Edits to an antibody Fv against a CBS domain-containing protein

A loop aspartate, set between a leucine and a tyrosine, marks the site studied here on a CBS domain-containing protein from Desulfobacterales. The binder is an antibody Fv. All structures and outcomes are computational predictions, and none comes from an assay.

Target: MESCKVKTVLMPFSSGVSLDYAVTPEDRLTHAVQLMLLYGINRIAVVKNGHPMGIVRLDDALEKLGLKKYV

Starting Fv: VH: QVQLLESGGKLVKPGGSLRLSCAASGFTFGDSSMIWIRQAPGKGLEWISYISPVPYVTIYADSLMGRFTISRDNAKNSLYLQMNSLRTEDTAVYYCARRHVRFGGFYDSARYVSHWGQGTLVTVSS VL: DIVMTQSPLSLPVTPGEPASISCRSSQSLLDEDGNNRLEWYLQKPGQSPQLLIYLASNRYSGVPDRFSGSGSGTDFTLKISRVEAEDAGVYYCMQGFEELGTFGGGTKVEIK

Here is the predicted structure of the unmutated complex.
Amino acid sequence: MESCKVKTVLMPFSSGVSLDYAVTPEDRLTHAVQLMLLYGINRIAVVKNGHPMGIVRLDDALEKLGLKKYV
Amino acid sequence: QVQLLESGGKLVKPGGSLRLSCAASGFTFGDSSMIWIRQAPGKGLEWISYISPVPYVTIYADSLMGRFTISRDNAKNSLYLQMNSLRTEDTAVYYCARRHVRFGGFYDSARYVSHWGQGTLVTVSS
Amino acid sequence: DIVMTQSPLSLPVTPGEPASISCRSSQSLLDEDGNNRLEWYLQKPGQSPQLLIYLASNRYSGVPDRFSGSGSGTDFTLKISRVEAEDAGVYYCMQGFEELGTFGGGTKVEIK
């Protein structure tokens, strides 16, 4: 089945979010979750065409993937 | 040890161009955000440009008015600043700096400018 | 743009006495995680700047404990409990809240 993409849970970019670890709108949502868990962050920047365009929140991503009840 | 070494600063005439380089060692260069900060003689610090790791984001101070370009070559551990249409106001020491991210666990991350080069002097004068 | 305002601009201090430097931002530096994205740097004469404090109050590695940072939101303070001769230089606050940081104008600490 086609995986959920980062763009499906995109939130507006917020100040204070690091750009050191970022994903694109077309990346798999599971990839964004893996990075956030690996680095212990609750939000990850979403970048397109050299510009930050939004964030993904860990809680929103887990909810979209149906994983939040396994915490 | 982390080292950052700027080069390429020299005297140029107004309207001229100059490319600065920064050689990095002692850390995984491709994983770090890098910045250029300048300091005019006798003046304070001005953060002028930023470049993230891949996927790249570049950000410039409005005061540059589109005249400068930051770039990096991760295979060469090098940061660059291409400066065009130079003005006397651009006279400054230019510092290459590393923005380090330190994770303290969920919801607790720190970012700071941990390492600075020694600077390279650019003089713009007729 | 976030404007950072420091005071005083110049601070002569007798060795062994305390020093206090104020930094005010034009908007809150408190992020969604409850972190104040404020940093302090020292530039000693003839040297590059060096990091002292991050997240308003955390000392960077190797920074003596006579340096302390405090404050939240828009008002921040750097204190030196007992100034030493090696503490002379220009102190800068910087907001790390936005992707492009902004420095305060600096406070020159002079040892009299």
């Amino acid at each position: 089945m086609e995986s959920c993409k980062v763009k499906t849970v995109l939130m507006p970019f917020s100040s204070g979010v690091s750009l050191d670890y970022a994903v694109t709108p077309e990346d798999r949502l599971t990839h964004a979750v893996q990075l956030m868990l690996l680095y212990g962050i609750n939000r990850i920047a979403v970048v397109k065409n050299g510009h930050p365009m939004g964030i993904v929140r860990l809680d929103d991503a887990l909810e979209k993937l149906g994983l939040k009840k396994y915490v | 040890q982390v080292q950052l070494l700027e080069s390429g600063g020299k005297l140029v005439k107004p309207g001229g161009s100059l490319r600065l380089s920064c050689a990095a060692s002692g850390f995984t260069f491709g994983d770090s955000s890098m910045i250029w900060i300048r300091q005019a003689p006798g003046k304070g610090l001005e953060w002028i440009s930023y470049i993230s790791p891949v996927p790249y984001v570049t950000i410039y101070a409005d005061s540059l008015m589109g005249r400068f370009t930051i770039s990096r070559d991760n295979a060469k551990n090098s940061l660059y600043l291409q400066m065009n249409s130079l003005r006397t106001e651009d006279t400054a020491v230019y510092y290459c700096a590393r923005r380090h991210v330190r994770f303290g666990g969920f919801y607790d991350s720190a970012r700071y400018v941990s390492h600075w080069g020694q600077g390279t002097l650019v003089t713009v004068s007729s | 743009d976030i404007v950072m305002t420091q005071s005083p601009l110049s601070l002569p201090v007798t060795p062994g006495e305390p020093a206090s430097i104020s930094c005010r931002s034009s908007q809150s530096l408190l992020d969604e995680d409850g972190n104040n994205r404020l940093e302090w740097y020292l530039q000693k004469p003839g040297q590059s700047p060096q990091l002292l404090i991050y997240l308003a109050s955390n000392r960077y590695s190797g920074v003596p404990d006579r340096f302390s940072g405090s404050g939240s939101g828009t008002d921040f303070t750097l204190k030196i409990s007992r100034v030493e001769a090696e503490d002379a230089g220009v102190y800068y606050c910087m907001q790390g809240f936005e992707e492009l940081g902004t420095f305060g104008g600096g406070t020159k600490v002079e040892i009299k």

Numbering is sequential along each chain. Binder residues carry the prefix VH or VL, and all others belong to the target. Initially, the VH loops meet that aspartate, Asp20, along with Leu19 and the surfaces around Gly40 and Val47, while VL reaches Ser15, Arg43 and Arg57. Each design is compared with the parent sequence, meaning the best one so far.

The model says that VH Val57 to Thr, together with VH Val101 to Ala, weakens the interface. VH Val57 in CDR-H2 originally rests against Leu19, Val47, Gly50, His51 and Pro52, and VH Val101 in CDR-H3 against Asp20. The variant has no reliable pose. A hydroxyl may suit the largely nonpolar patch poorly, or alanine may cover too little of Asp20; the effects cannot be separated.

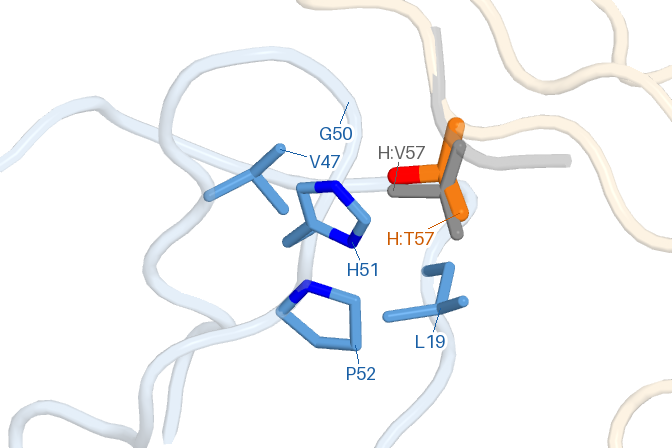
VH Val57 to Thr near Leu19, Val47 and Pro52, with the old side chain gray, the new one orange and target residues blue. Dashes in these pictures mark polar contacts in a single prediction; the text follows the consensus of the predictions, so the two can differ.

A variant combining VH Phe103 to Tyr and VH Tyr107 to Phe, both in CDR-H3, is thought to bind about as well as the parent sequence. VH Tyr103 keeps Tyr39 but loses Tyr21, while VH Phe107 stays against Asn42 and adds a backbone hydrogen bond with Gly40. VH Arg111 and VL Phe97 lose contacts with Gly16, so gains and losses may cancel. Neither edit is kept.

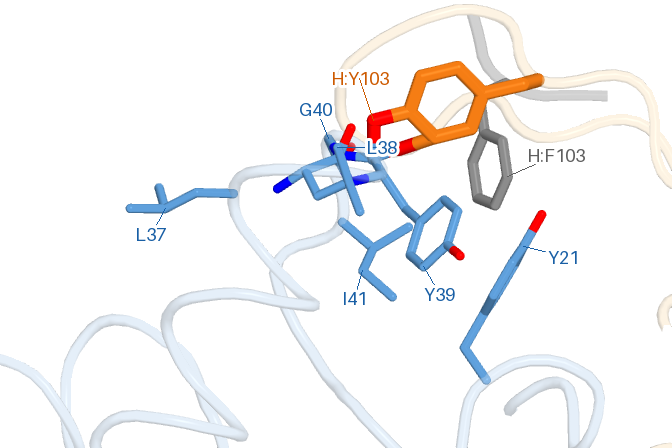
VH Phe103 to Tyr near Tyr21, Tyr39 and Ile41.

For VL Glu98 to Gln, the computed verdict is essentially unchanged binding. Both side chains only graze Ser15 from CDR-L3, suggesting that this charge matters little. The parent sequence stands.

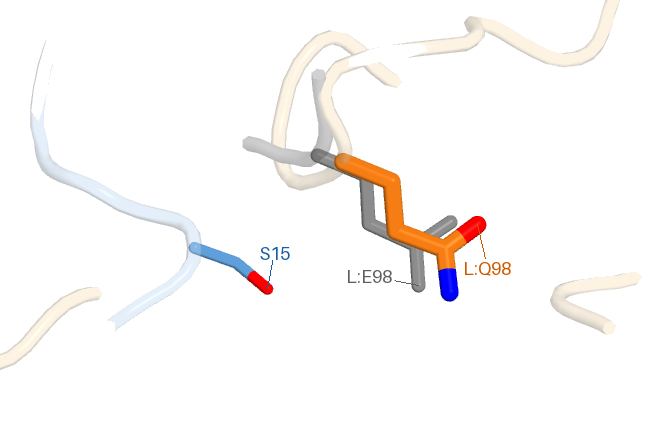
VL Glu98 to Gln beside Ser15.

Relative to the parent sequence, VH Ser52 to Asp with VL Phe97 to Leu makes the predicted interaction weaker. VH Ser52 had lain against Leu19, and VL Phe97 against Ser15, with a backbone hydrogen bond to Gly16. No dependable pose emerges. A carboxylate beside Leu19 and near the acidic Asp20 is a plausible liability, but so is losing the aromatic ring.

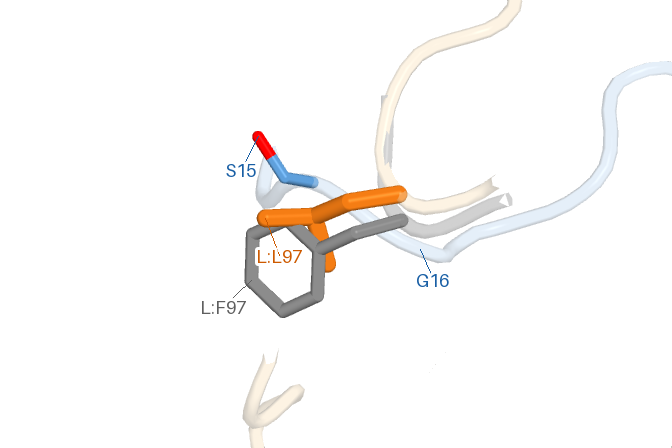
VL Phe97 to Leu near Ser15 and Gly16.

With VH Tyr50 to Leu and VH Asp108 to Asn, the modelled complex binds more tightly. VH Leu50 in CDR-H2 gives up the tyrosine's contact with Leu19, and VH position 108 in CDR-H3 has no stable target contact before or after. The gains lie elsewhere: VH Arg99 forms a salt bridge with Asp20, VH Phe106 reaches Leu58, and VH Arg111 leaves Gly16 and Ser18 to hydrogen-bond with the Val17 backbone. Less bulk or less negative charge may let CDR-H3 settle differently, though neither edit is tested alone. Both enter the parent sequence.

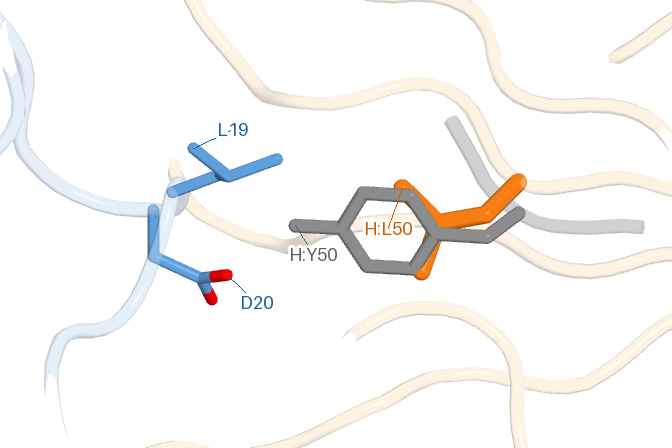
VH Tyr50 to Leu near Leu19 and Asp20.

The predicted consequence of VL Glu32 to Tyr is greatly weakened binding. This CDR-L1 glutamate hydrogen-bonds with Ser14 and Ser15 and forms a salt bridge with Arg57. The tyrosine variant cannot be placed with confidence, probably because a neutral ring cannot replace that charge pairing.

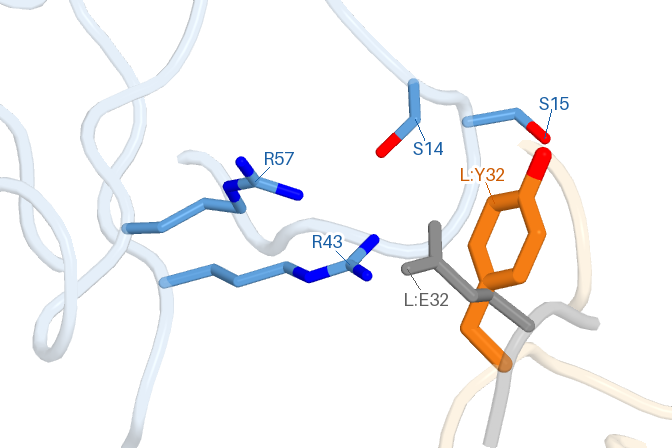
VL Glu32 to Tyr near Ser14, Ser15, Arg43 and Arg57.

According to the model, VH Tyr107 to Phe alone leaves the interface about as strong. Either ring lies against Asn42, so the hydroxyl appears dispensable, although VH Phe106 loses Leu58. The edit is not carried forward.

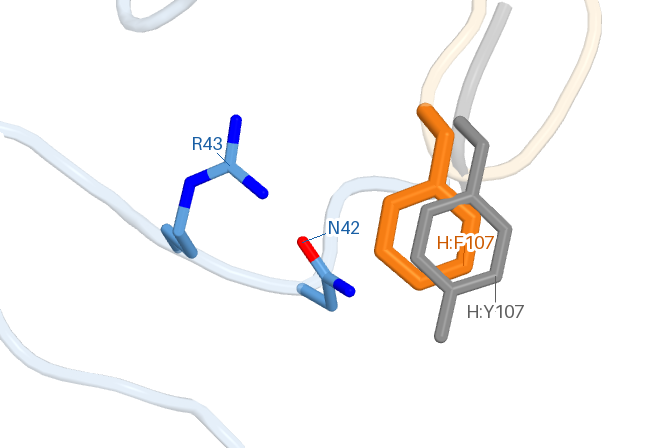
VH Tyr107 to Phe near Asn42 and Arg43.

The VH Val57 to Ala variant is expected to be better able to bind the target. Alanine retains Val47 and Pro52 but no longer touches Leu19 or Gly50. Its neighbors take these up: VH Thr58 forms a backbone hydrogen bond with Gly50 and VH Ile59 meets Leu19, while VH Pro55 adds Val23. The small side chain may let CDR-H2 approach more closely, which threonine, branched like valine, presumably would not. Although VH Phe106 loses Ile41, Asn42 and Leu58, this design becomes the parent sequence.

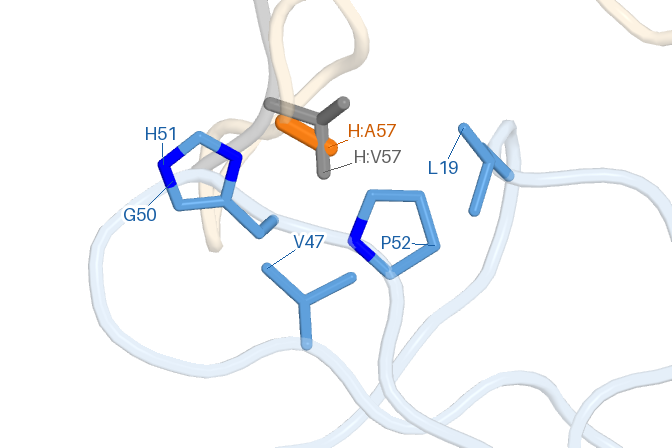
VH Val57 to Ala near Leu19, Val47, Gly50 and Pro52.

For VH Tyr56 to Leu with VL Glu32 to Tyr, the predicted verdict is reduced binding. VH position 56 only brushes Val47 and Gly50 in either form. VL Tyr32 lies against Val17 and Arg43 without the glutamate's salt bridges to Arg43 and Arg57, and VL Asp33 loses its own bridge to Arg43. The VL edit is thus the likelier cause.

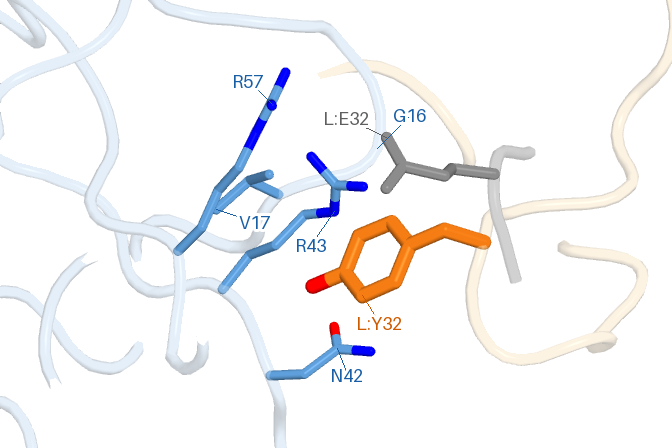
VL Glu32 to Tyr near Val17, Arg43 and Arg57.

Relative to the same parent sequence, VL Glu32 to Tyr alone makes the computed interaction weaker. The ring sits against Asn42 and Arg43, and the same salt bridges disappear. A new contact between VH Ile59 and Pro52 does not compensate. The VL edit is therefore enough to produce a predicted loss.

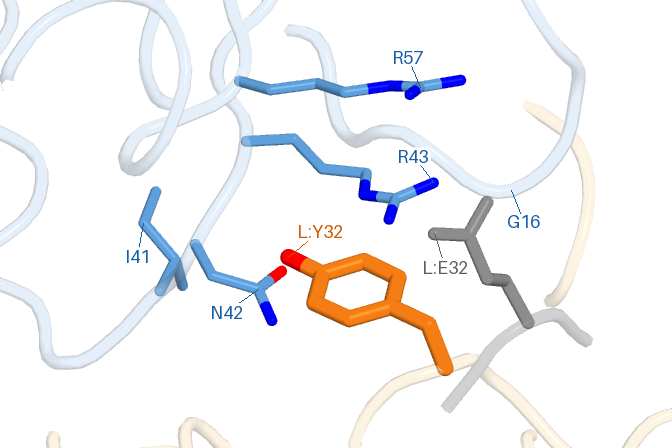
VL Glu32 to Tyr near Asn42, Arg43 and Arg57.

With VH Tyr107 to Phe on this parent sequence, the complex is predicted to bind about as tightly. Phenylalanine keeps Asn42 but lacks the tyrosine's contact with Ile41 and backbone hydrogen bond with Gly40. These seem to contribute little, and the tyrosine stays.

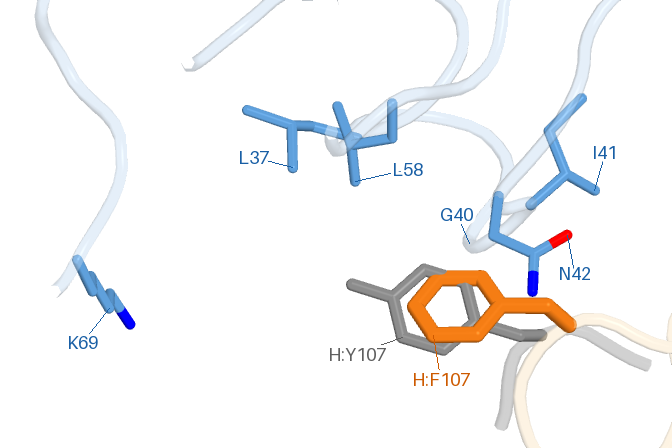
VH Tyr107 to Phe near Gly40, Ile41 and Asn42.

The modelled consequence of pairing VH Tyr107 to Phe with VL Glu99 to Val is preserved binding. Here VH Phe107 retains Gly40, Ile41 and Asn42. In CDR-L3, VL Val99 lies against Phe13 and Leu19, removing a negative charge near Asp20 but also a contact with Ser18 and a hydrogen bond to the Leu19 backbone. Relieved repulsion may offset the lost bond. Neither edit is kept.

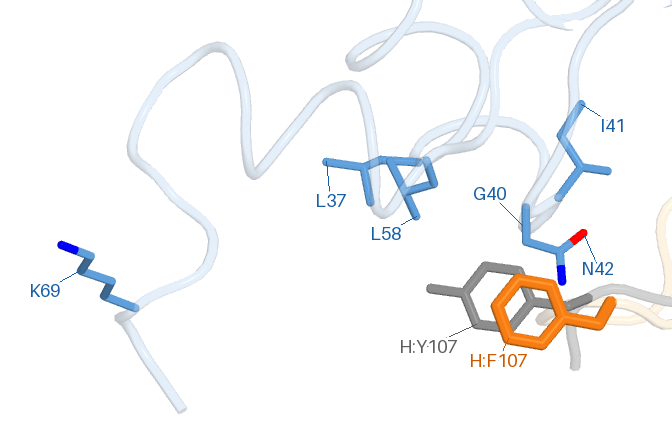
VH Tyr107 to Phe near Gly40, Ile41, Asn42 and Leu58.

The model says that VL Asp33 to Arg greatly weakens the interface. The CDR-L1 aspartate forms a salt bridge with Arg43, whereas arginine only skims Gly40. VL Glu32 also loses its bridge to Arg57. A positive charge facing these target arginines probably disturbs the loop's fit.

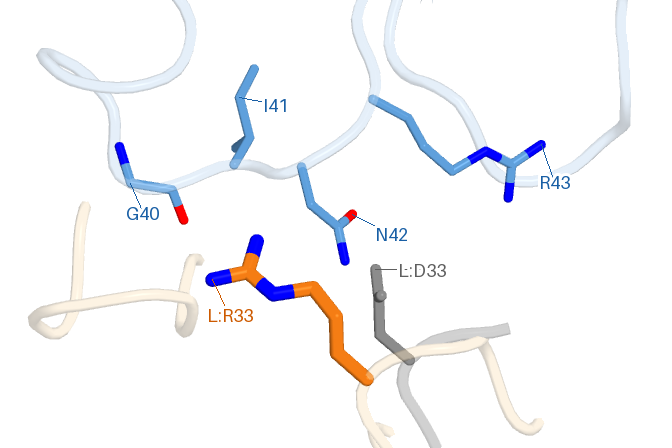
VL Asp33 to Arg near Gly40, Asn42 and Arg43.

A variant with VH Pro55 to Ser and VH Arg99 to Lys is thought to be far less able to bind. The proline had covered Ala22, Val23 and Thr24, and the arginine had paired with Asp20; the variant yields no trustworthy pose. Serine may loosen CDR-H2, and lysine, though still positive, lacks arginine's reach and hydrogen-bonding geometry. Either could be responsible.

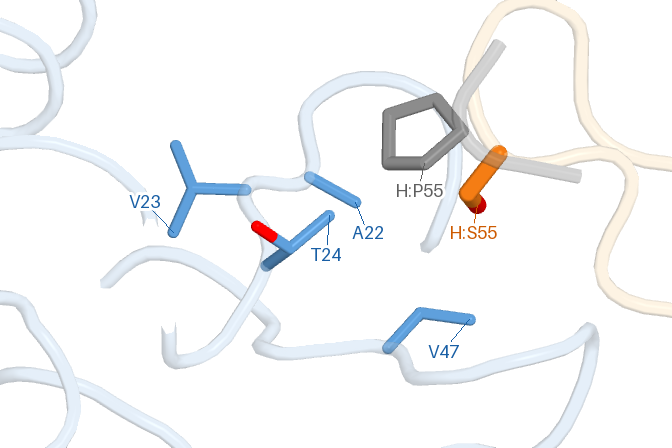
VH Pro55 to Ser near Ala22, Val23 and Thr24.

The computed verdict on VH Phe103 to Gln is improved binding. The ring had touched Tyr21, Tyr39 and Ile41. Glutamine keeps only Ile41 but hydrogen-bonds to the Gly40 backbone, while VH Phe106 gains a backbone hydrogen bond with Gly40 and regains Ile41 and Asn42. A flexible amide appears to suit this stretch of main chain better than a ring, consistent with the lack of gain in the earlier design containing VH Tyr103. The edit joins the parent sequence.

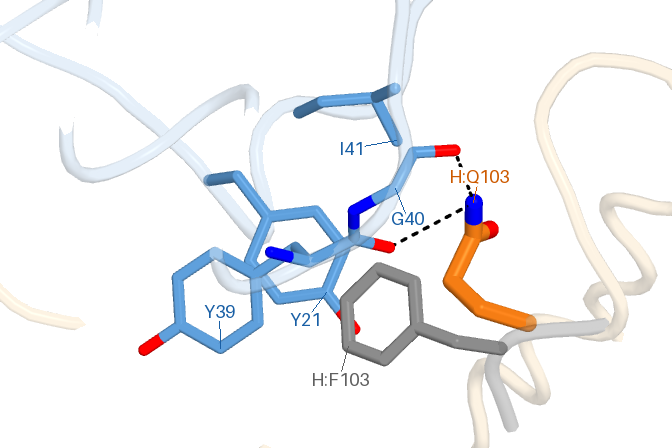
VH Phe103 to Gln near Tyr21, Tyr39, Gly40 and Ile41.

Relative to this new parent sequence, VL Glu32 to Tyr makes the predicted interaction weaker. Tyrosine rests against Arg43 but forfeits the hydrogen bonds with Ser14 and Ser15 and the salt bridge with Arg57. VL Asp33 also loses its bridge to Arg43, and VH Arg111 its bond to Val17, again pointing to a need for the acid.

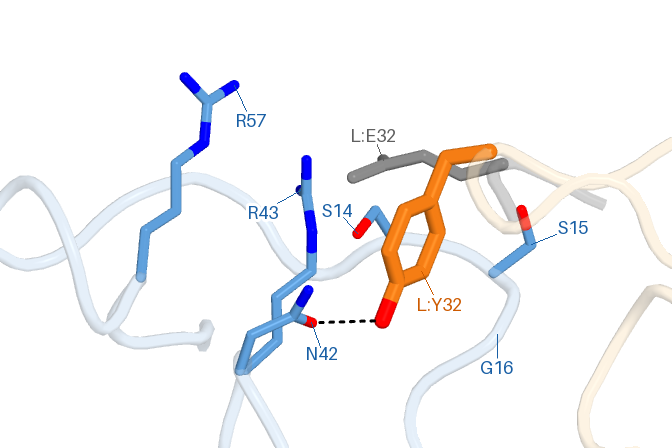
VL Glu32 to Tyr near Ser14, Ser15, Arg43 and Arg57.

The best design overall carries VH Tyr50 to Leu, VH Val57 to Ala, VH Phe103 to Gln and VH Asp108 to Asn. It is predicted to bind far better than the starting Fv, with moderate confidence in the modelled interface.

Final Fv: VH: QVQLLESGGKLVKPGGSLRLSCAASGFTFGDSSMIWIRQAPGKGLEWISLISPVPYATIYADSLMGRFTISRDNAKNSLYLQMNSLRTEDTAVYYCARRHVRQGGFYNSARYVSHWGQGTLVTVSS VL: DIVMTQSPLSLPVTPGEPASISCRSSQSLLDEDGNNRLEWYLQKPGQSPQLLIYLASNRYSGVPDRFSGSGSGTDFTLKISRVEAEDAGVYYCMQGFEELGTFGGGTKVEIK

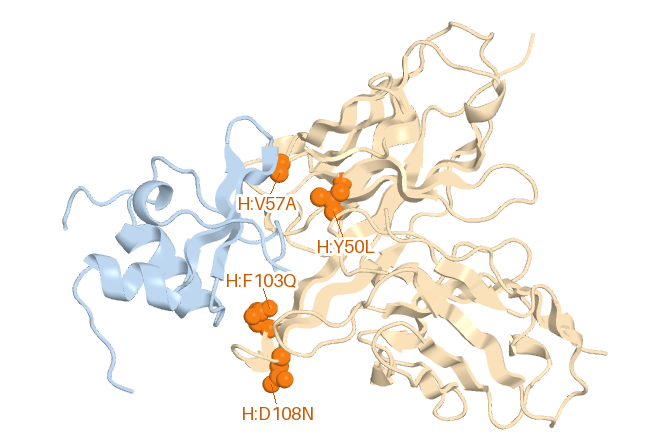
The whole final complex, with the target pale blue, the binder pale orange and side chains that differ from the start as orange spheres.

For this target, the predictions favor acids at VL positions 32 and 33 facing Arg57 and Arg43, and disfavor tyrosine at the first and arginine at the second. Around Asp20 they favor VH Arg99 as a charge partner, supported by a hydrogen bond from VH Ser33. The surface from Leu19 to Thr24, with Val47 and Pro52, suits compact nonpolar side chains: VH Pro55, VH Ile59 and especially the small VH Ala57, beside the backbone bond from VH Thr58 to Gly50. The Gly40 backbone suits a hydrogen-bonding amide at VH position 103, with VH Phe106 covering Ile41, Asn42 and Leu58.

VH Leu50 and VH Asn108 are supported only as a pair. VH position 107 tolerates either tyrosine or phenylalanine, and VL positions 98 and 99 appear not to need their charge. The paired edits at VH 57 and 101, at VH 52 and VL 97, and at VH 55 and 99 are best avoided, although the predictions do not show which member of each pair is responsible.